Engineer: The target is an RNA polymerase sigma-70 region 4 domain-containing protein from Gammaproteobacteria.

Target sequence: MKKSTRAEIDAQISALATGVTLTAQAIQQQKALSNATAKATWETLSRREKPVFVKSLRGDGYTQSEIGEMVGRSQSAISQYEKKYDSQNPKKDD

Starting nanobody, numbered sequentially along the chain: QVQLQESGGGLVQAGGSLRLSCAASGSTGRIHEMGWYRQAPGKQRELVAAITDDGIILYANSVKGRFTISRDNAANTVYLQMNSLKPEDTAVYYCNVVELTPSGRFLFYWGQGTQVTVSS

The predicted pose of the binder on its target:
């Protein structure tokens, strides 16, 4: 009946619906999970994939400093990856 | 949306073996990476092993030489062969899948977890 990721989605929805205290605990657990997976994924990415990964996380709302902490790089290094992505993928505002 | 089906956990004596598997379905993009994480009570979730679709493999230092990760790309299924199990390997093991969508987004999916208990 339930999908394997359903519990994570339900926790996020519940956190939005109930407000402050439950959201803090859920956010902290999700942040730790995101850091572990981001670090592992980063270590397997090719040079060409790293800018894409940075941009994906930026789209999810992470700051450059947060991404740097997750993958063990400085904020300025993350900024360079984002600039590399943007130069390879000019704005899509037509 | 990717769905994950995990199997293979259980109770085993120290020195024994278990094999975990996790099948991913429903992807519209590329399943870039599949792997296993574990979490013991009161500890943070930690990487056990990961494997990419082109064969790059990572292991935690604590499992190198004892655990082997492998992947069937056609079936989008990842396996973890766990040999020489120790009580400190006791944890809930979570399948993790990283999808790269056609639009260029990385999405992360988690299994519900399977308990592995290693008795001394």
């Amino acid at each position: 009946m339930k999908k394997s990721t359903r519990a994570e989605i339900d926790a996020q929805i519940s956190a939005l619906a109930t407000g402050v205290t439950l959201t803090a605990q859920a956010i902290q657990q999700q942040k730790a999970l995101s850091n572990a997976t981001a670090k592992a994924t980063w270590e397997t990415l090719s040079r060409r994939e790293k800018p894409v990964f940075v941009k994906s996380l930026r789209g999810d709302g992470y700051t450059q400093s947060e991404i740097g902490e997750m993958v063990g790089r400085s904020q300025s290094a993350i900024s360079q990856y984002e600039k590399k992505y943007d130069s390879q993928n000019p704005k899509k505002d037509d | 949306q990717v769905q994950l089906q995990e199997s293979g956990g259980g109770l085993v004596q120290a020195g024994g073996s278990l094999r975990l598997s996790c099948a991913a379905s429903g992807s519209t993009g590329r399943i870039h990476e599949m792997g296993w994480y574990r979490q013991a009570p009161g500890k943070q979730r930690e990487l056990v092993a990961a494997i990419t679709d082109d064969g790059i493999i990572l292991y935690a230092n604590s499992v190198k030489g004892r655990f082997t990760i492998s992947r069937d790309n056609a079936a989008n299924t990842v396996y973890l062969q766990m040999n020489s199990l120790k009580p400190e390997d006791t944890a809930v093991y979570y399948c993790n899948v990283v999808e790269l969508t056609p639009s260029g987004r990385f999405l992360f999916y988690w299994g519900q977890g399977t308990q592995v208990t290693v008795s001394s």

Analyst: All structures and outcomes here are computational predictions, and none has been confirmed by experiment.

Engineer: What happens when the binder's CDR3 takes the change Phe108 to Asn?

Analyst: Predicted binding is much weaker. Phe108 rests against the target's Thr37 and Phe53, whereas the Asn design has no reliably placed complex. A small polar amide probably cannot replace a ring on that surface. The starting design remains the incumbent.

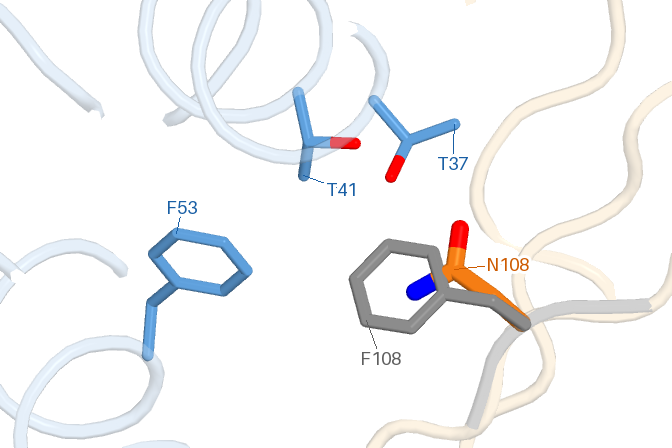
Phe108 to Asn overlaid on the earlier pose, with the old side chain gray, the new one orange, and target Thr37, Thr41 and Phe53 blue. Here and below, any dashes link polar atoms that lie close in one sampled model; a bond that most other predictions lack is treated as absent in the text.

Engineer: How about Glu33 to His, in CDR1?

Analyst: That is expected to enhance affinity greatly, and this design becomes the incumbent. Glu33 hydrogen-bonds to target Thr44. His instead lies against target Thr41, which the binder's Phe106 now contacts too. Removing a charge from a partly buried spot may be worth more than the lost hydrogen bond.

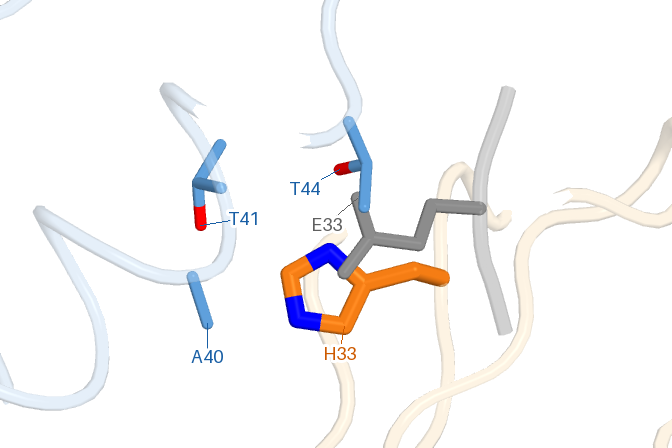
Glu33 to His, with target Ala40, Thr41 and Thr44.

Engineer: With His33 in place, what does Leu58 to Glu do in CDR2?

Analyst: It is computed to be unfavorable, so Leu stays. Leu58 covers Ala40 and Thr44 on a target helix, while Glu only grazes Ala40. Their methyl groups seem a poor match for a carboxylate.

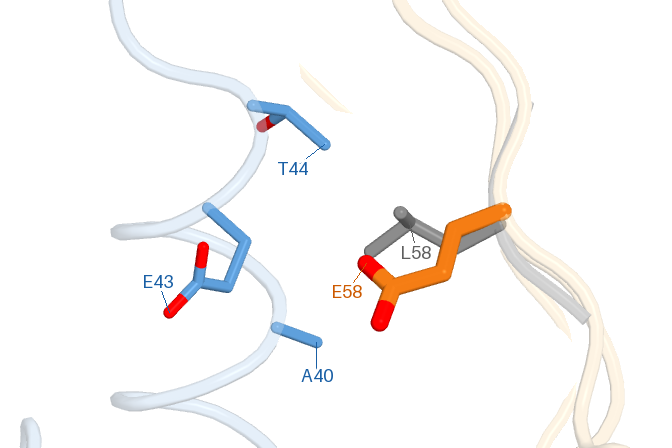
Leu58 to Glu, beside target Ala40, Glu43 and Thr44.

Engineer: And Val98 to Ser, in CDR3?

Analyst: The change is predicted to be very harmful. Val98 makes only light contact with target Thr37 and Thr41, yet with Ser no dependable binding arrangement emerges. Valine may fill a small space or support the loop in a way that serine cannot.

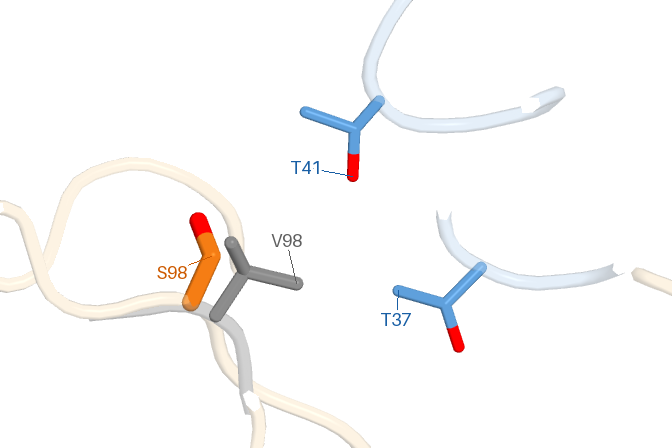
Val98 to Ser, near target Thr37 and Thr41.

Engineer: What about Val98 to Thr?

Analyst: This design is predicted to bind more weakly than the incumbent. Thr gains a hydrogen bond to target Thr41. The binder's Tyr37 also bonds to the backbone of target Ala36, and its Asn96 meets target Thr37. Thr keeps valine's branched shape, so perhaps the new contacts fail to repay the cost of taking a hydroxyl out of water.

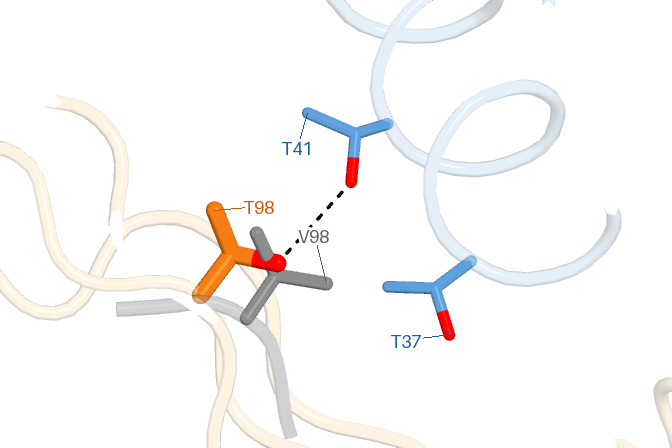
Val98 to Thr, with target Thr37 and Thr41.

Engineer: How does Phe108 to Thr fare?

Analyst: It is expected to reduce affinity. In the incumbent, Phe108 lies against target Leu33, Thr37 and Phe53 and makes a backbone hydrogen bond to Gln29. Thr merely brushes Thr37, and the binder's Phe106 loses its packing against target Ser56. The shorter side chain apparently cannot span this largely nonpolar patch.

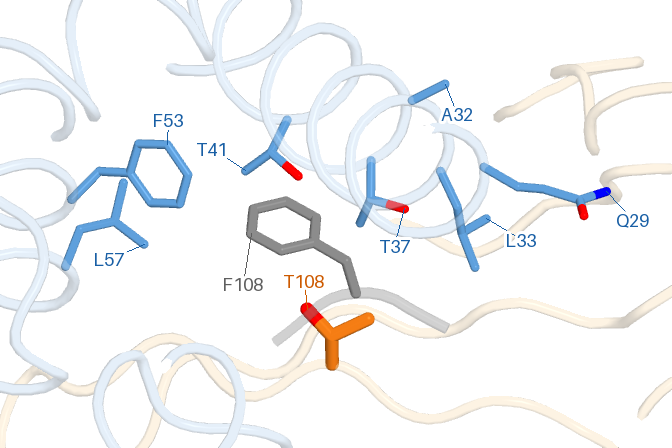
Phe108 to Thr, among target residues including Gln29, Leu33, Thr37 and Phe53.

Engineer: What comes of Val98 to Asn?

Analyst: Predicted binding is far weaker. Asn replaces valine's light contacts with a hydrogen bond to target Thr41, while the binder's Phe106 loses contact with that same threonine. Asn is polar and lacks the branching near the backbone that Val and Thr share, which may explain the larger penalty.

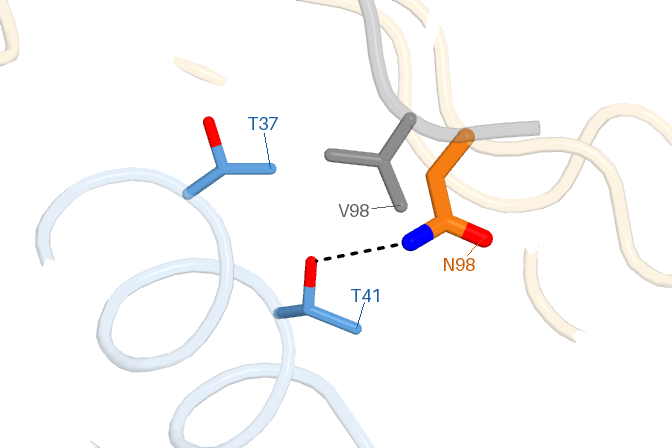
Val98 to Asn, beside target Thr37 and Thr41.

Engineer: And Phe108 to Tyr?

Analyst: That is predicted to be harmful. Tyr keeps the backbone bond to target Gln29 and the contacts with Leu33 and Thr37, but loses Phe53. The added hydroxyl plausibly keeps the ring from settling as phenylalanine does.

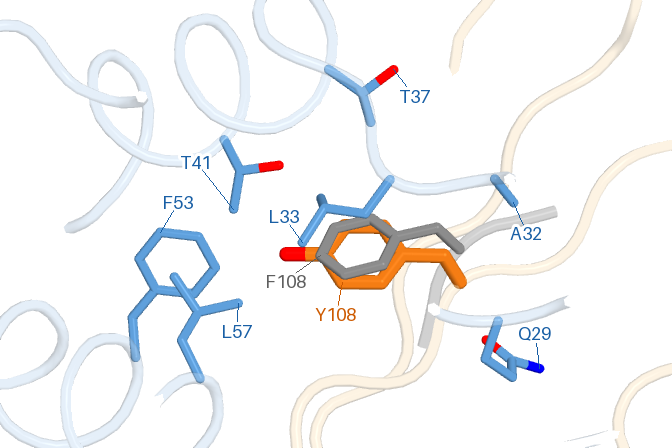
Phe108 to Tyr, with target residues including Gln29, Leu33, Thr37 and Phe53.

Engineer: What does Val98 to Tyr give?

Analyst: It is computed to be strongly unfavorable. Valine sits just within reach of target Thr37 and Thr41, but the Tyr complex is too uncertain to read contacts from. Crowding by the large ring is a reasonable guess. The incumbent keeps Val98.

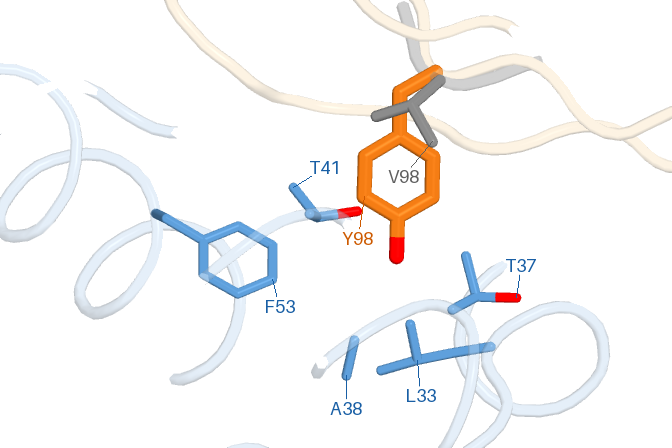
Val98 to Tyr overlaid on the earlier pose, with target Leu33, Thr37, Ala38, Thr41 and Phe53.

Engineer: Elsewhere in CDR3, what about Leu107 to Val?

Analyst: The design is predicted to bind more weakly. Leu107 touches target Gln29, whereas Val has no consistent partner. The binder's His33 gains a hydrogen bond to target Thr44, but its Phe106 comes away from target Thr41. The cost may lie in that shift of the neighboring residue, though the contacts do not settle it.

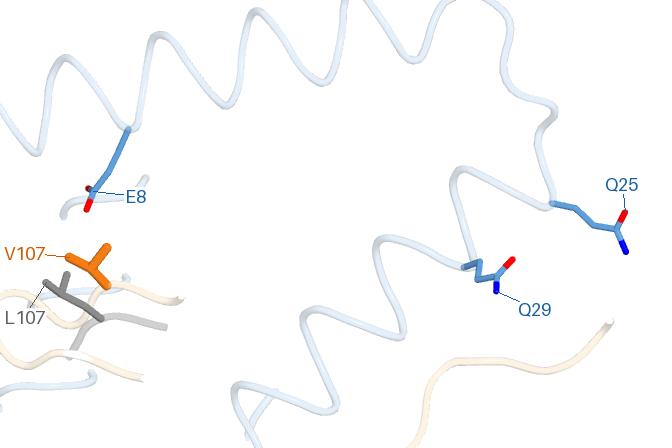
Leu107 to Val, with target Glu8, Gln25 and Gln29.

Engineer: How does Leu58 to Thr compare with the incumbent?

Analyst: It is expected to reduce affinity. Leucine's contacts with target Ala40 and Thr44 disappear, and Thr forms no lasting replacement. Together with the Glu result, this suggests that the position needs both reach and a nonpolar tip.

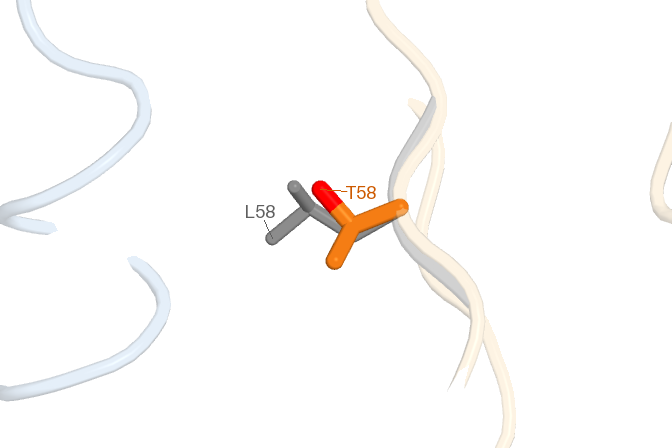
Leu58 to Thr, with the old binder overlaid on the new pose and no target residue near enough to draw.

Engineer: Back in CDR1, what happens with His33 to Leu?

Analyst: Predicted binding is stronger, making this design the incumbent. Where His leans on target Thr41, Leu settles against Ala40 and Thr44, and the binder's His32 gains a hydrogen bond to Thr44. The progression from Glu through His to Leu suggests that this face of the helix prefers a nonpolar partner.

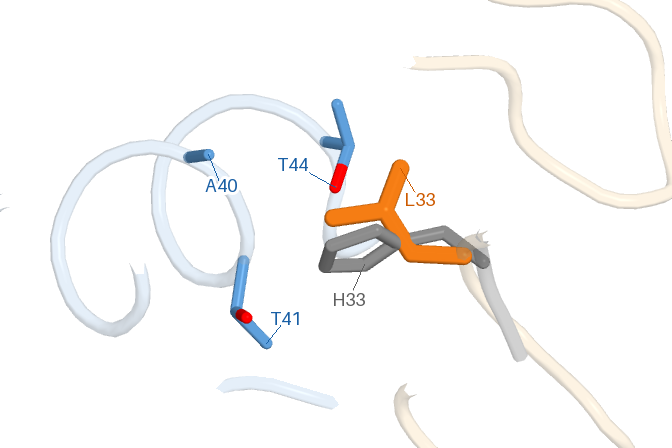
His33 to Leu, beside target Ala40, Thr41 and Thr44.

Engineer: Carrying Leu33 forward, what does Phe106 to Trp do in CDR3?

Analyst: It is predicted to be very harmful. Phe106 nestles among target Thr41, Leu45, Val52, Phe53 and Ser56, with a backbone hydrogen bond to Ser56. Trp retains only Thr41 and Phe53. The binder's Trp110 picks up target Thr37, but its Phe108 loses target Ala32 and Leu57. The bigger ring probably fits poorly and displaces the loop.

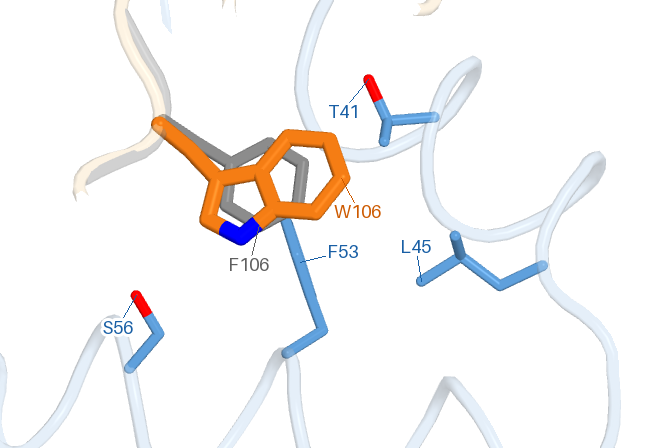
Phe106 to Trp, with the old binder overlaid on the new pose beside target Thr41, Leu45, Phe53 and Ser56.

Engineer: And Phe106 to Pro?

Analyst: That change is computed to be unfavorable. Pro keeps only target Phe53 and loses the backbone bond to Ser56. The binder's Leu100 gains target Leu45, but its Ile56 leaves target Thr44 and its Phe108 leaves target Phe53 and Leu57. Proline likely underfills the site and constrains the backbone. The contacts do not explain why it costs less than Trp.

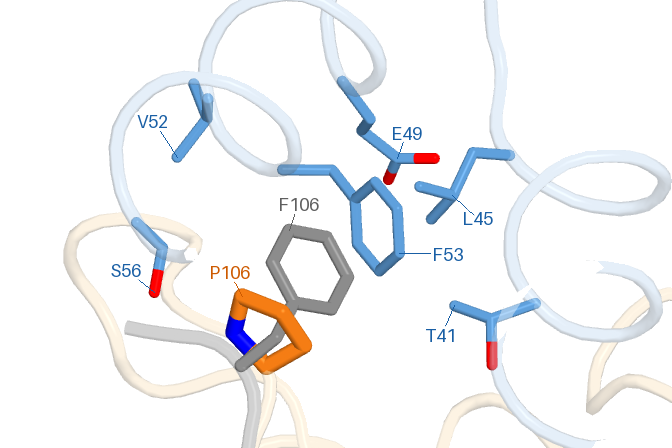
Phe106 to Pro, with target Thr41, Leu45, Glu49, Val52, Phe53 and Ser56.

Engineer: Next door in CDR3, what about Arg105 to Lys?

Analyst: It is predicted to be harmless, with no clear gain, so Arg stays. Both side chains form a salt bridge with target Asp60, suggesting that the positive charge matters more than the group carrying it.

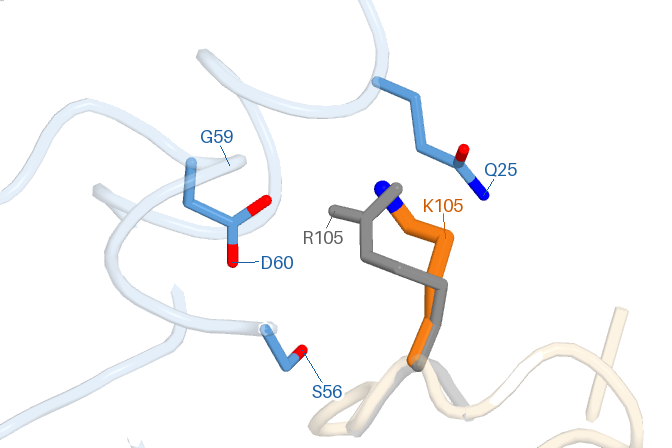
Arg105 to Lys, near target Gln25, Ser56, Gly59 and Asp60.

Engineer: How does Leu107 to Asn fare?

Analyst: Predicted binding is about the same, and the incumbent stands. Asn gives up leucine's contact with target Gln29 and finds no stable substitute, so that contact looks dispensable. Its loss alone is therefore unlikely to explain the Val result, although that design has His at binder position 33.

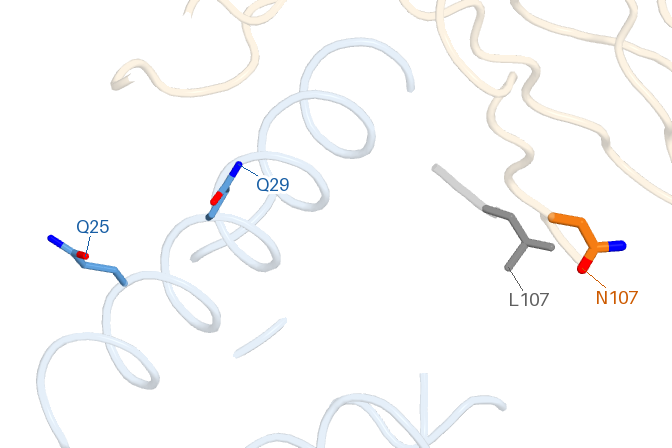
Leu107 to Asn, with target Gln25 and Gln29.

Engineer: Which design is best overall?

Analyst: The one whose only difference from the start is Glu33 to Leu, reached by way of His. It is predicted to bind much more tightly than the starting nanobody, and its interface is modelled with confidence.

Final sequence: QVQLQESGGGLVQAGGSLRLSCAASGSTGRIHLMGWYRQAPGKQRELVAAITDDGIILYANSVKGRFTISRDNAANTVYLQMNSLKPEDTAVYYCNVVELTPSGRFLFYWGQGTQVTVSS

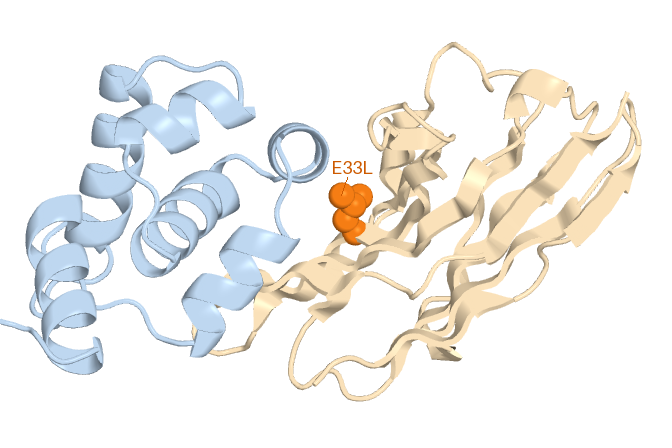
The whole final complex, with the target pale blue, the binder pale orange, and the Glu33 to Leu change as orange spheres.

Engineer: What does this target want from a binder?

Analyst: The predictions favor closely fitted nonpolar side chains against its helices. In CDR3, Phe106 fills the site around target Leu45, Val52 and Phe53, while Phe108 covers the patch around target Leu33, Thr37 and Leu57. Both also make backbone hydrogen bonds. The binder's Leu33 and Leu58 share target Ala40 and Thr44, and position 98 favors small, branched, nonpolar valine despite its light contact.

Around that core, the binder's His32 hydrogen-bonds to target Thr44 and its Arg30 pairs with target Glu49, though no change tests either. Binder position 105 accepts Arg or Lys opposite target Asp60, and position 107 accepts Leu or Asn.

The predictions argue against Glu at binder positions 33 and 58, Thr at 58, Val at 107, and either shrinking or enlarging the phenylalanines at 106 and 108. They also disfavor bulky or polar residues at 98, even those that add a hydrogen bond to the target.